Interviewer: How does a small protein cover a largely greasy helical surface while accommodating the charged and polar groups along it? That is the problem posed by this DUF3077 domain-containing protein from Sphingomonas.

The target sequence is MTNTRDRLSDADQAVTAVANCIASVALGFAEAGQIEAANKMMNLFEQLNNQLLPPGHYRNWLQSAVDAHRIGLKTSGLDDRQS

The starting 90-residue minibinder is VADFFDLLRRFADDDDFEENFDDILDFILEGFREGDDDDSDVFFRFFRRLYRAFRDLFEENPPTPPRVRRRFYYLLLLLESIADFFRRKR

Modelled complex:
């Protein structure tokens, strides 16, 4: 585990950290019953990803993170909890 | 993809989110000091726009629970720091 950071680019690290934090905040909204805010957050993330990143690895990876979050919400039932 | 997804779920379910976030932030900032990547303008514009969009979202939809508000605040701090890093690399 000691040398993984030496092989990651600055962009890899930034994209990973941001995606993790966005998912955590969106899940926090959903757990608190603010499902529309969680969805709006993910929609903005998806929209800006598609508008500002060129087709390629980073766009695809970030879309997969959005998809995983949405699948996770449906699987957990959080999207029906309140509102 | 599956390992990343599992990590996100565990991270979000953990009561120690704030401690884990500090470690993640330290890891990221340490890595950024190398600064040799060549697509800095693309990433600067991307992270700046994310920062502005999520700042506006925060103001329009203030998180009700304090722990979510703190997570969101840390996200904004992260986005601002990353955008500033790529701005300086340009």
């Amino acid at each position: 585990m000691t040398n993984t950071r030496d092989r990651l680019s600055d962009a890899d690290q930034a994209v990973t950290a941001v995606a993790n934090c966005i998912a955590s905040v969106a899940l926090g909204f959903a757990e608190a019953g603010q499902i529309e805010a969680a969805n709006k957050m993910m929609n903005l993330f998806e929209q800006l990803n598609n508008q500002l990143l060129p087709p390629g690895h980073y766009r695809n990876w970030l879309q997969s993170a959005v998809d995983a979050h949405r699948i996770g919400l449906k699987t957990s039932g959080l999207d029906d909890r309140q509102s | 993809v599956a390992d990343f997804f599992d990590l996100l779920r565990r991270f979000a379910d953990d009561d120690d989110f704030e401690e884990n976030f500090d470690d993640i932030l330290d890891f990221i900032l340490e890595g950024f000091r190398e600064g040799d990547d060549d697509d800095s303008d693309v990433f600067f514009r991307f992270f700046r726009r994310l920062y502005r969009a999520f700042r506006d979202l925060f103001e329009e939809n203030p998180p009700t629970p304090p722990r979510v508000r703190r997570r969101f605040y840390y996200l904004l701090l992260l986005l601002e720091s990353i955008a500033d890093f790529f701005r300086r690399k340009r």

Designer: Every structure and binding effect here is computed, not measured.

Interviewer: If we make A12I, F32Y, F47M and L78A in the binder, do we lose affinity?

Designer: Yes, predicted affinity falls sharply. In the parent sequence, our best so far, F32, F47 and L78 reach from three helices to cover the target's D10 to V18 stretch and C21. The mutant has no reliable pose, so no single edit can be blamed.

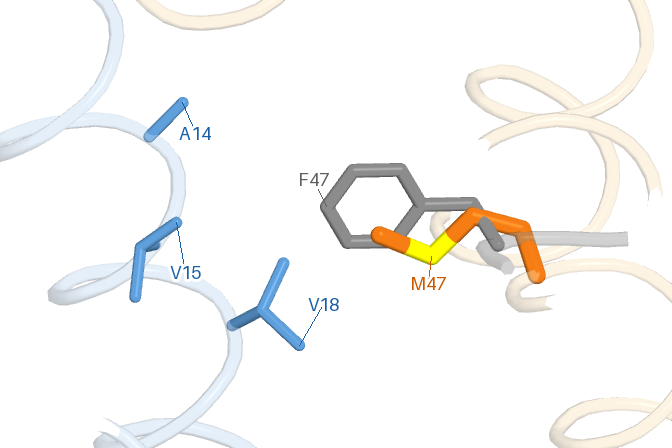
F47M near target A14, V15 and V18, with the old side chain gray, the new one orange and target residues blue. Each close-up shows one of several predicted models, with close polar atoms joined by dashes; some don't hold up in repeat predictions, and the text doesn't count them.

Interviewer: Imagine a mutant with F17H, D36G, V42D and I82E. How would it compare?

Designer: Far lower predicted affinity. I82, in helix 4, rests on target A14, whereas glutamate only grazes it and the binder shifts. Placing charge against a nonpolar patch may be costly, though D42 also lies near target L52.

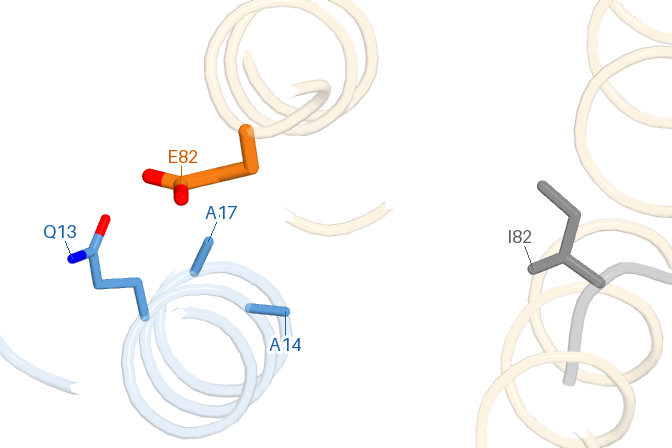
I82E near target Q13, A14 and A17, with the old binder laid onto the new pose.

Interviewer: Is binding preserved with L57V and L75I?

Designer: Essentially, in the prediction. The shorter V57 in helix 3 loses target M41 and L44, and I75 in helix 4 loses I22. The pose shifts, and new contacts from binder F4 and F27 may compensate. The parent sequence stays.

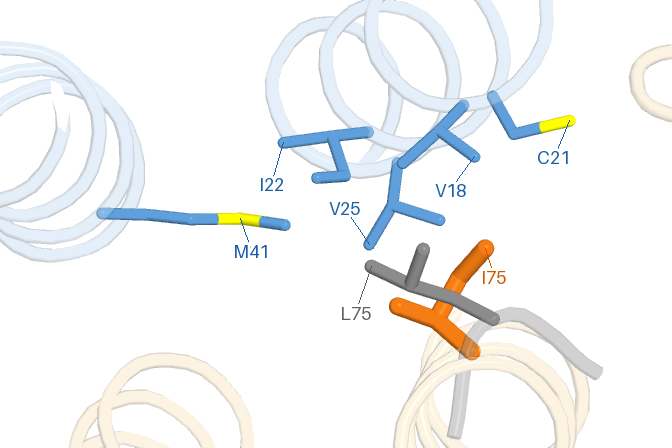
L75I near target V18, C21, I22, V25 and M41.

Interviewer: If we make F21I and L57K, does affinity drop?

Designer: No, predicted affinity holds, though neither edit is kept. Binder position 21 has no steady contact either way. K57 retains only target L44, so position 57 seems tolerant.

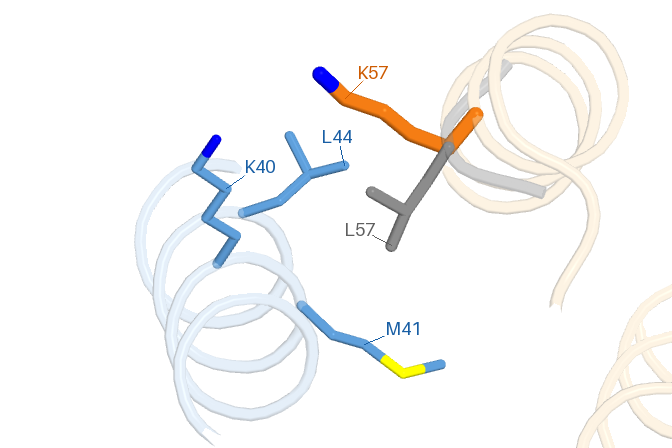
L57K near target K40, M41 and L44.

Interviewer: How would a mutant with L50K, V68I, L75D and L78I compare?

Designer: Much weaker predicted binding, with no dependable pose. Binder L50 normally covers target F45 and L48, and L75 covers C21, I22 and V25. Burying charges there is the likely cost, although the edits aren't separated.

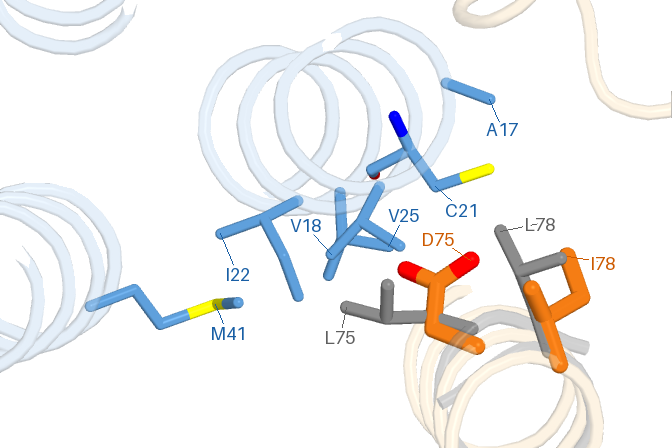
L75D and L78I near target A17, V18, C21, I22, V25 and M41.

Interviewer: Does binding survive F17D and R49M?

Designer: Yes, it is predicted to be about the same, so the parent sequence stands. Binder position 17 stays off the interface. In helix 3, methionine lies against target L52 as arginine does, suggesting that the contact needs no charge.

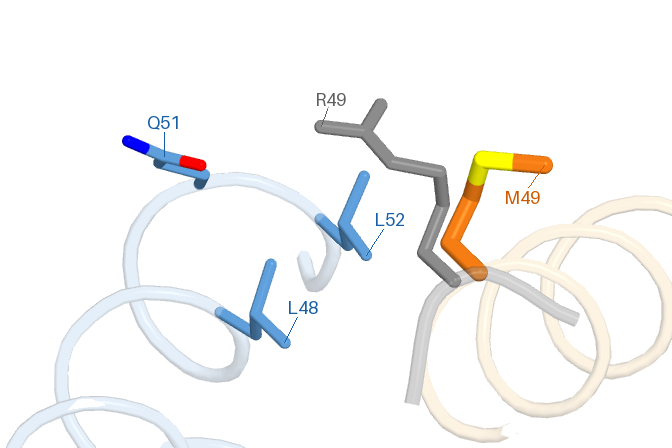
R49M near target L48, Q51 and L52.

Interviewer: If we make N20G, D39E, V42I and F46Y, do we lose affinity?

Designer: No, we gain predicted affinity, and this becomes the parent sequence. In helix 3, Y46 gives up target L48 and L62 but keeps L52 and L53 and adds a hydrogen bond to N49. Tyrosine plausibly suits that mixed surface, though it can't take sole credit. I42 only brushes the target, and the other two make no steady contact.

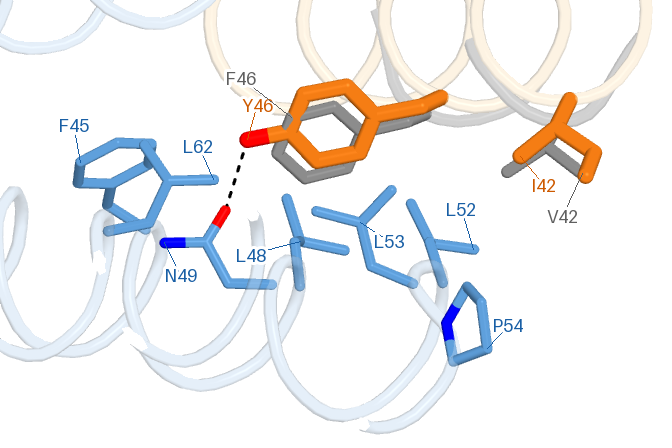
F46Y and V42I near target F45, L48, N49, L52, L53, P54 and L62.

Interviewer: Imagine adding R71M and F72A. What happens?

Designer: Comparable predicted affinity, so neither is kept. Helix 4 loses R71's hydrogen bond to the backbone of target S24, and most of F72's contact with V25, F29 and M41. Binder F58 takes over those three residues, which may explain the tolerance.

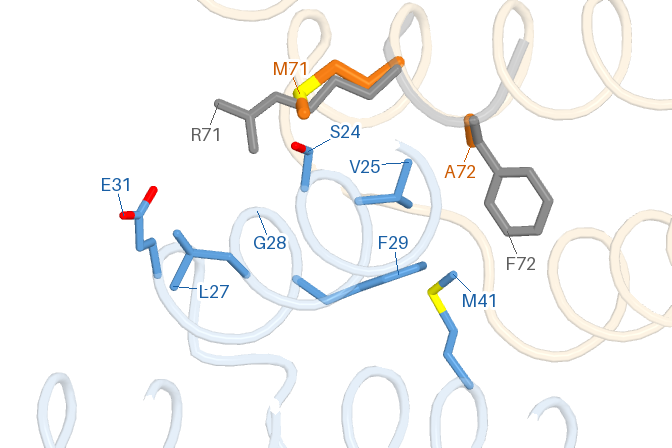
R71M and F72A near target S24, V25, G28, F29 and M41.

Interviewer: Is binding preserved with F11V, F47L, N61E and F72S?

Designer: No, predicted binding is reduced, despite a salt bridge from E61 to target K40. Binder F58 again substitutes for F72. But V11 loses target N20, and L47 merely grazes V18 where phenylalanine covers A14, V15 and V18. That lost coverage is my suspect.

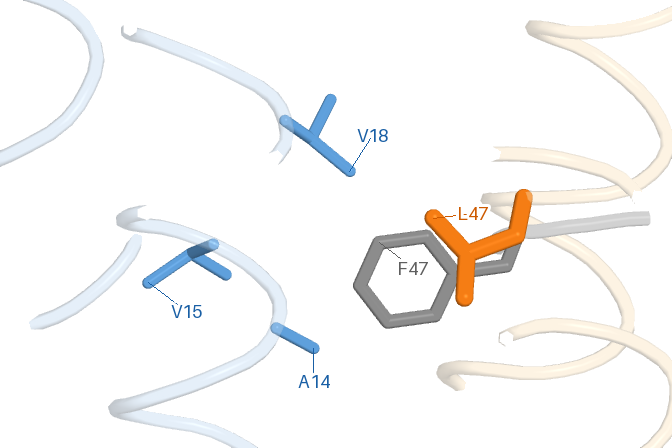
F47L near target A14, V15 and V18.

Interviewer: If we make F32Y, F47Q, Y74Q and K89L, does affinity fall?

Designer: Yes, steeply, in the prediction. The pose shifts, Y32 leaves target D10, Q13 and A14, and polar Q47 hardly reaches its nonpolar patch. L89 also forfeits lysine's salt bridge to target D10. Any of these could contribute.

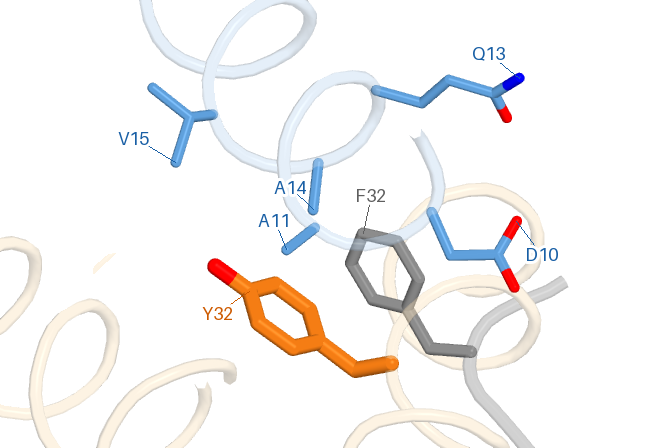
F32Y near target D10, A11, Q13, A14 and V15.

Interviewer: How would F32H, F43Y, Y46A and L50E compare with the parent sequence?

Designer: Lower predicted affinity, with a shifted pose. H32 makes no steady contact, A46 loses the hydrogen bond to target N49, and E50 loses F45. Y43 trades target A11 for L53. Helix 3 probably suffers from less bulk and added charge.

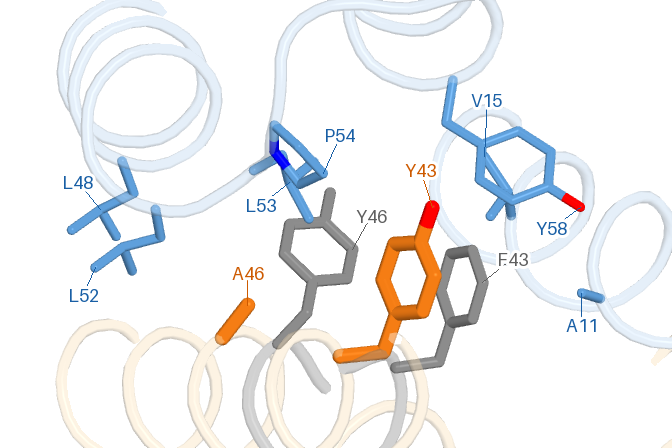
Y46A and F43Y near target A11, V15, L48, L52, L53 and Y58.

Interviewer: Is binding preserved with F32N and F86M?

Designer: No, it is predicted to weaken. Both rings, from helices 2 and 4, lie on target D10 and A14, and their replacements barely reach that surface. Small residues such as alanine may need broad partners to cover them.

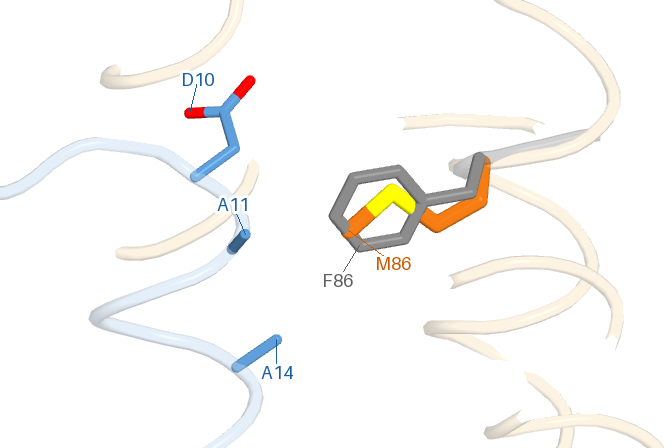
F86M near target D10, A11 and A14.

Interviewer: If we make A12I, F43L, Y74A and K89H, do we lose affinity?

Designer: Yes, predicted affinity falls. L43 keeps target A11 and Y58, while I12 and A74 lose only glancing contacts. More telling, perhaps, H89 loses the salt bridge to target D10, and binder L78 comes away from V18 and C21.

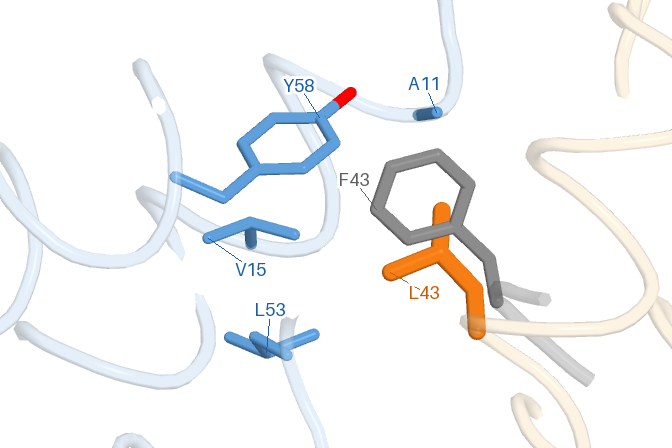
F43L near target A11, V15, L53 and Y58.

Interviewer: Imagine F11L, F32L, E34R and V68F together. How does that fare?

Designer: Predicted affinity is lower. L32 retains only target D10, and R34 puts positive charge near target R7. These changes may outweigh L11's backbone hydrogen bond to target S24 and F68's new reach to E31 and A32.

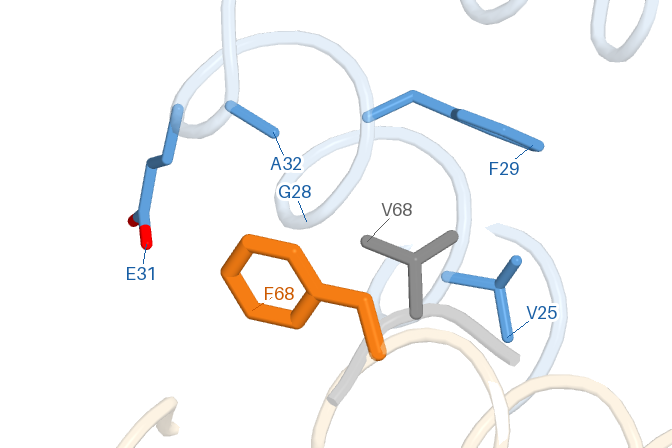
V68F near target V25, G28, F29, E31 and A32.

Interviewer: Does binding hold with P65A and L79F?

Designer: Yes, it is essentially preserved in the prediction, and we keep the parent sequence. A65, in a loop, loosens its hold on target A32 and Q34, while F79 in helix 4 moves from V18 to I22. The pose shifts, exchanging contacts without evident gain.

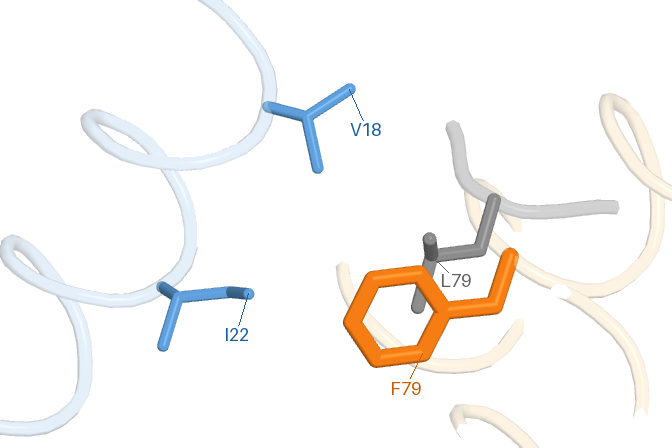
L79F near target V18 and I22.

Interviewer: If we make V1S and L8F, do we lose affinity?

Designer: No, predicted affinity rises, and both are kept. In helix 1, L8 touches target A17, whereas F8 lies across N20 and C21, and binder F5 also gains N20. The larger ring probably improves coverage, since terminal S1 only skims the target, but the edits aren't tested separately.

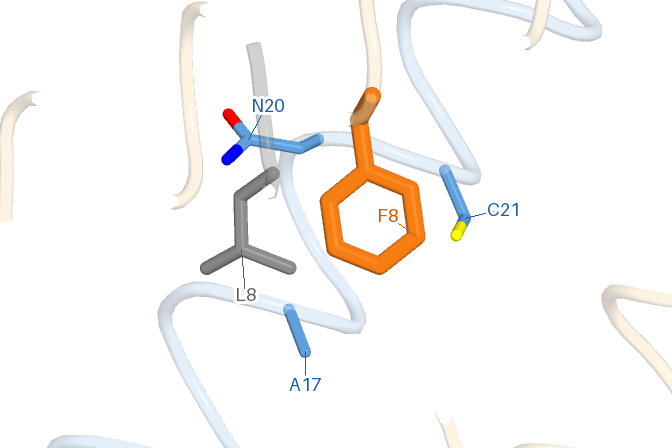
L8F near target A17, N20 and C21, with the old binder laid onto the new pose.

Interviewer: Which design is best overall?

Designer: That mutant, which carries V1S, L8F, N20G, D39E, V42I and F46Y. Its modelled interface is confident, and its predicted binding is far better than the starting design's.

Its sequence is SADFFDLFRRFADDDDFEEGFDDILDFILEGFREGDDDESDIFFRYFRRLYRAFRDLFEENPPTPPRVRRRFYYLLLLLESIADFFRRKR

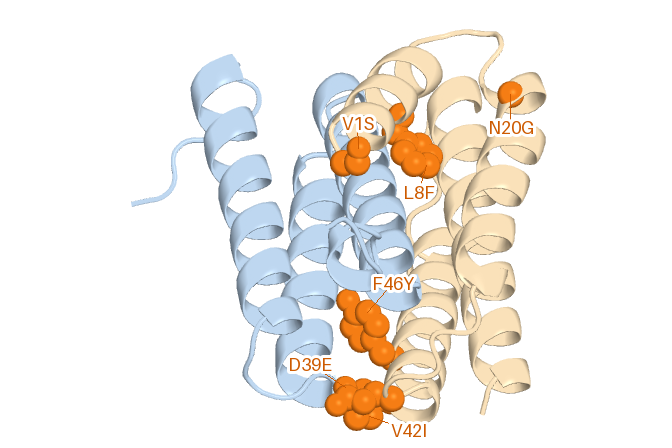
The final complex, with the target pale blue, the binder pale orange and side chains that differ from the start as orange spheres.

Interviewer: What does this target want from a binder?

Designer: The predictions favor broad nonpolar coverage. That means phenylalanines at binder positions 32, 47 and 86 over the target's D10 to V18 stretch, and F8 over N20 and C21. Binder L50, F54, L75, L78 and I82 supply further hydrophobic contact. At the polar spots, the predictions favor Y46 beside target N49 and K89 beside target D10.

Binder positions 49, 57, 71 and 72 look more forgiving. Avoid charges at 50, 75 and 82, positive charge near target R7, and replacing F32 or F47, bearing in mind that all these warnings come from edits made in combination.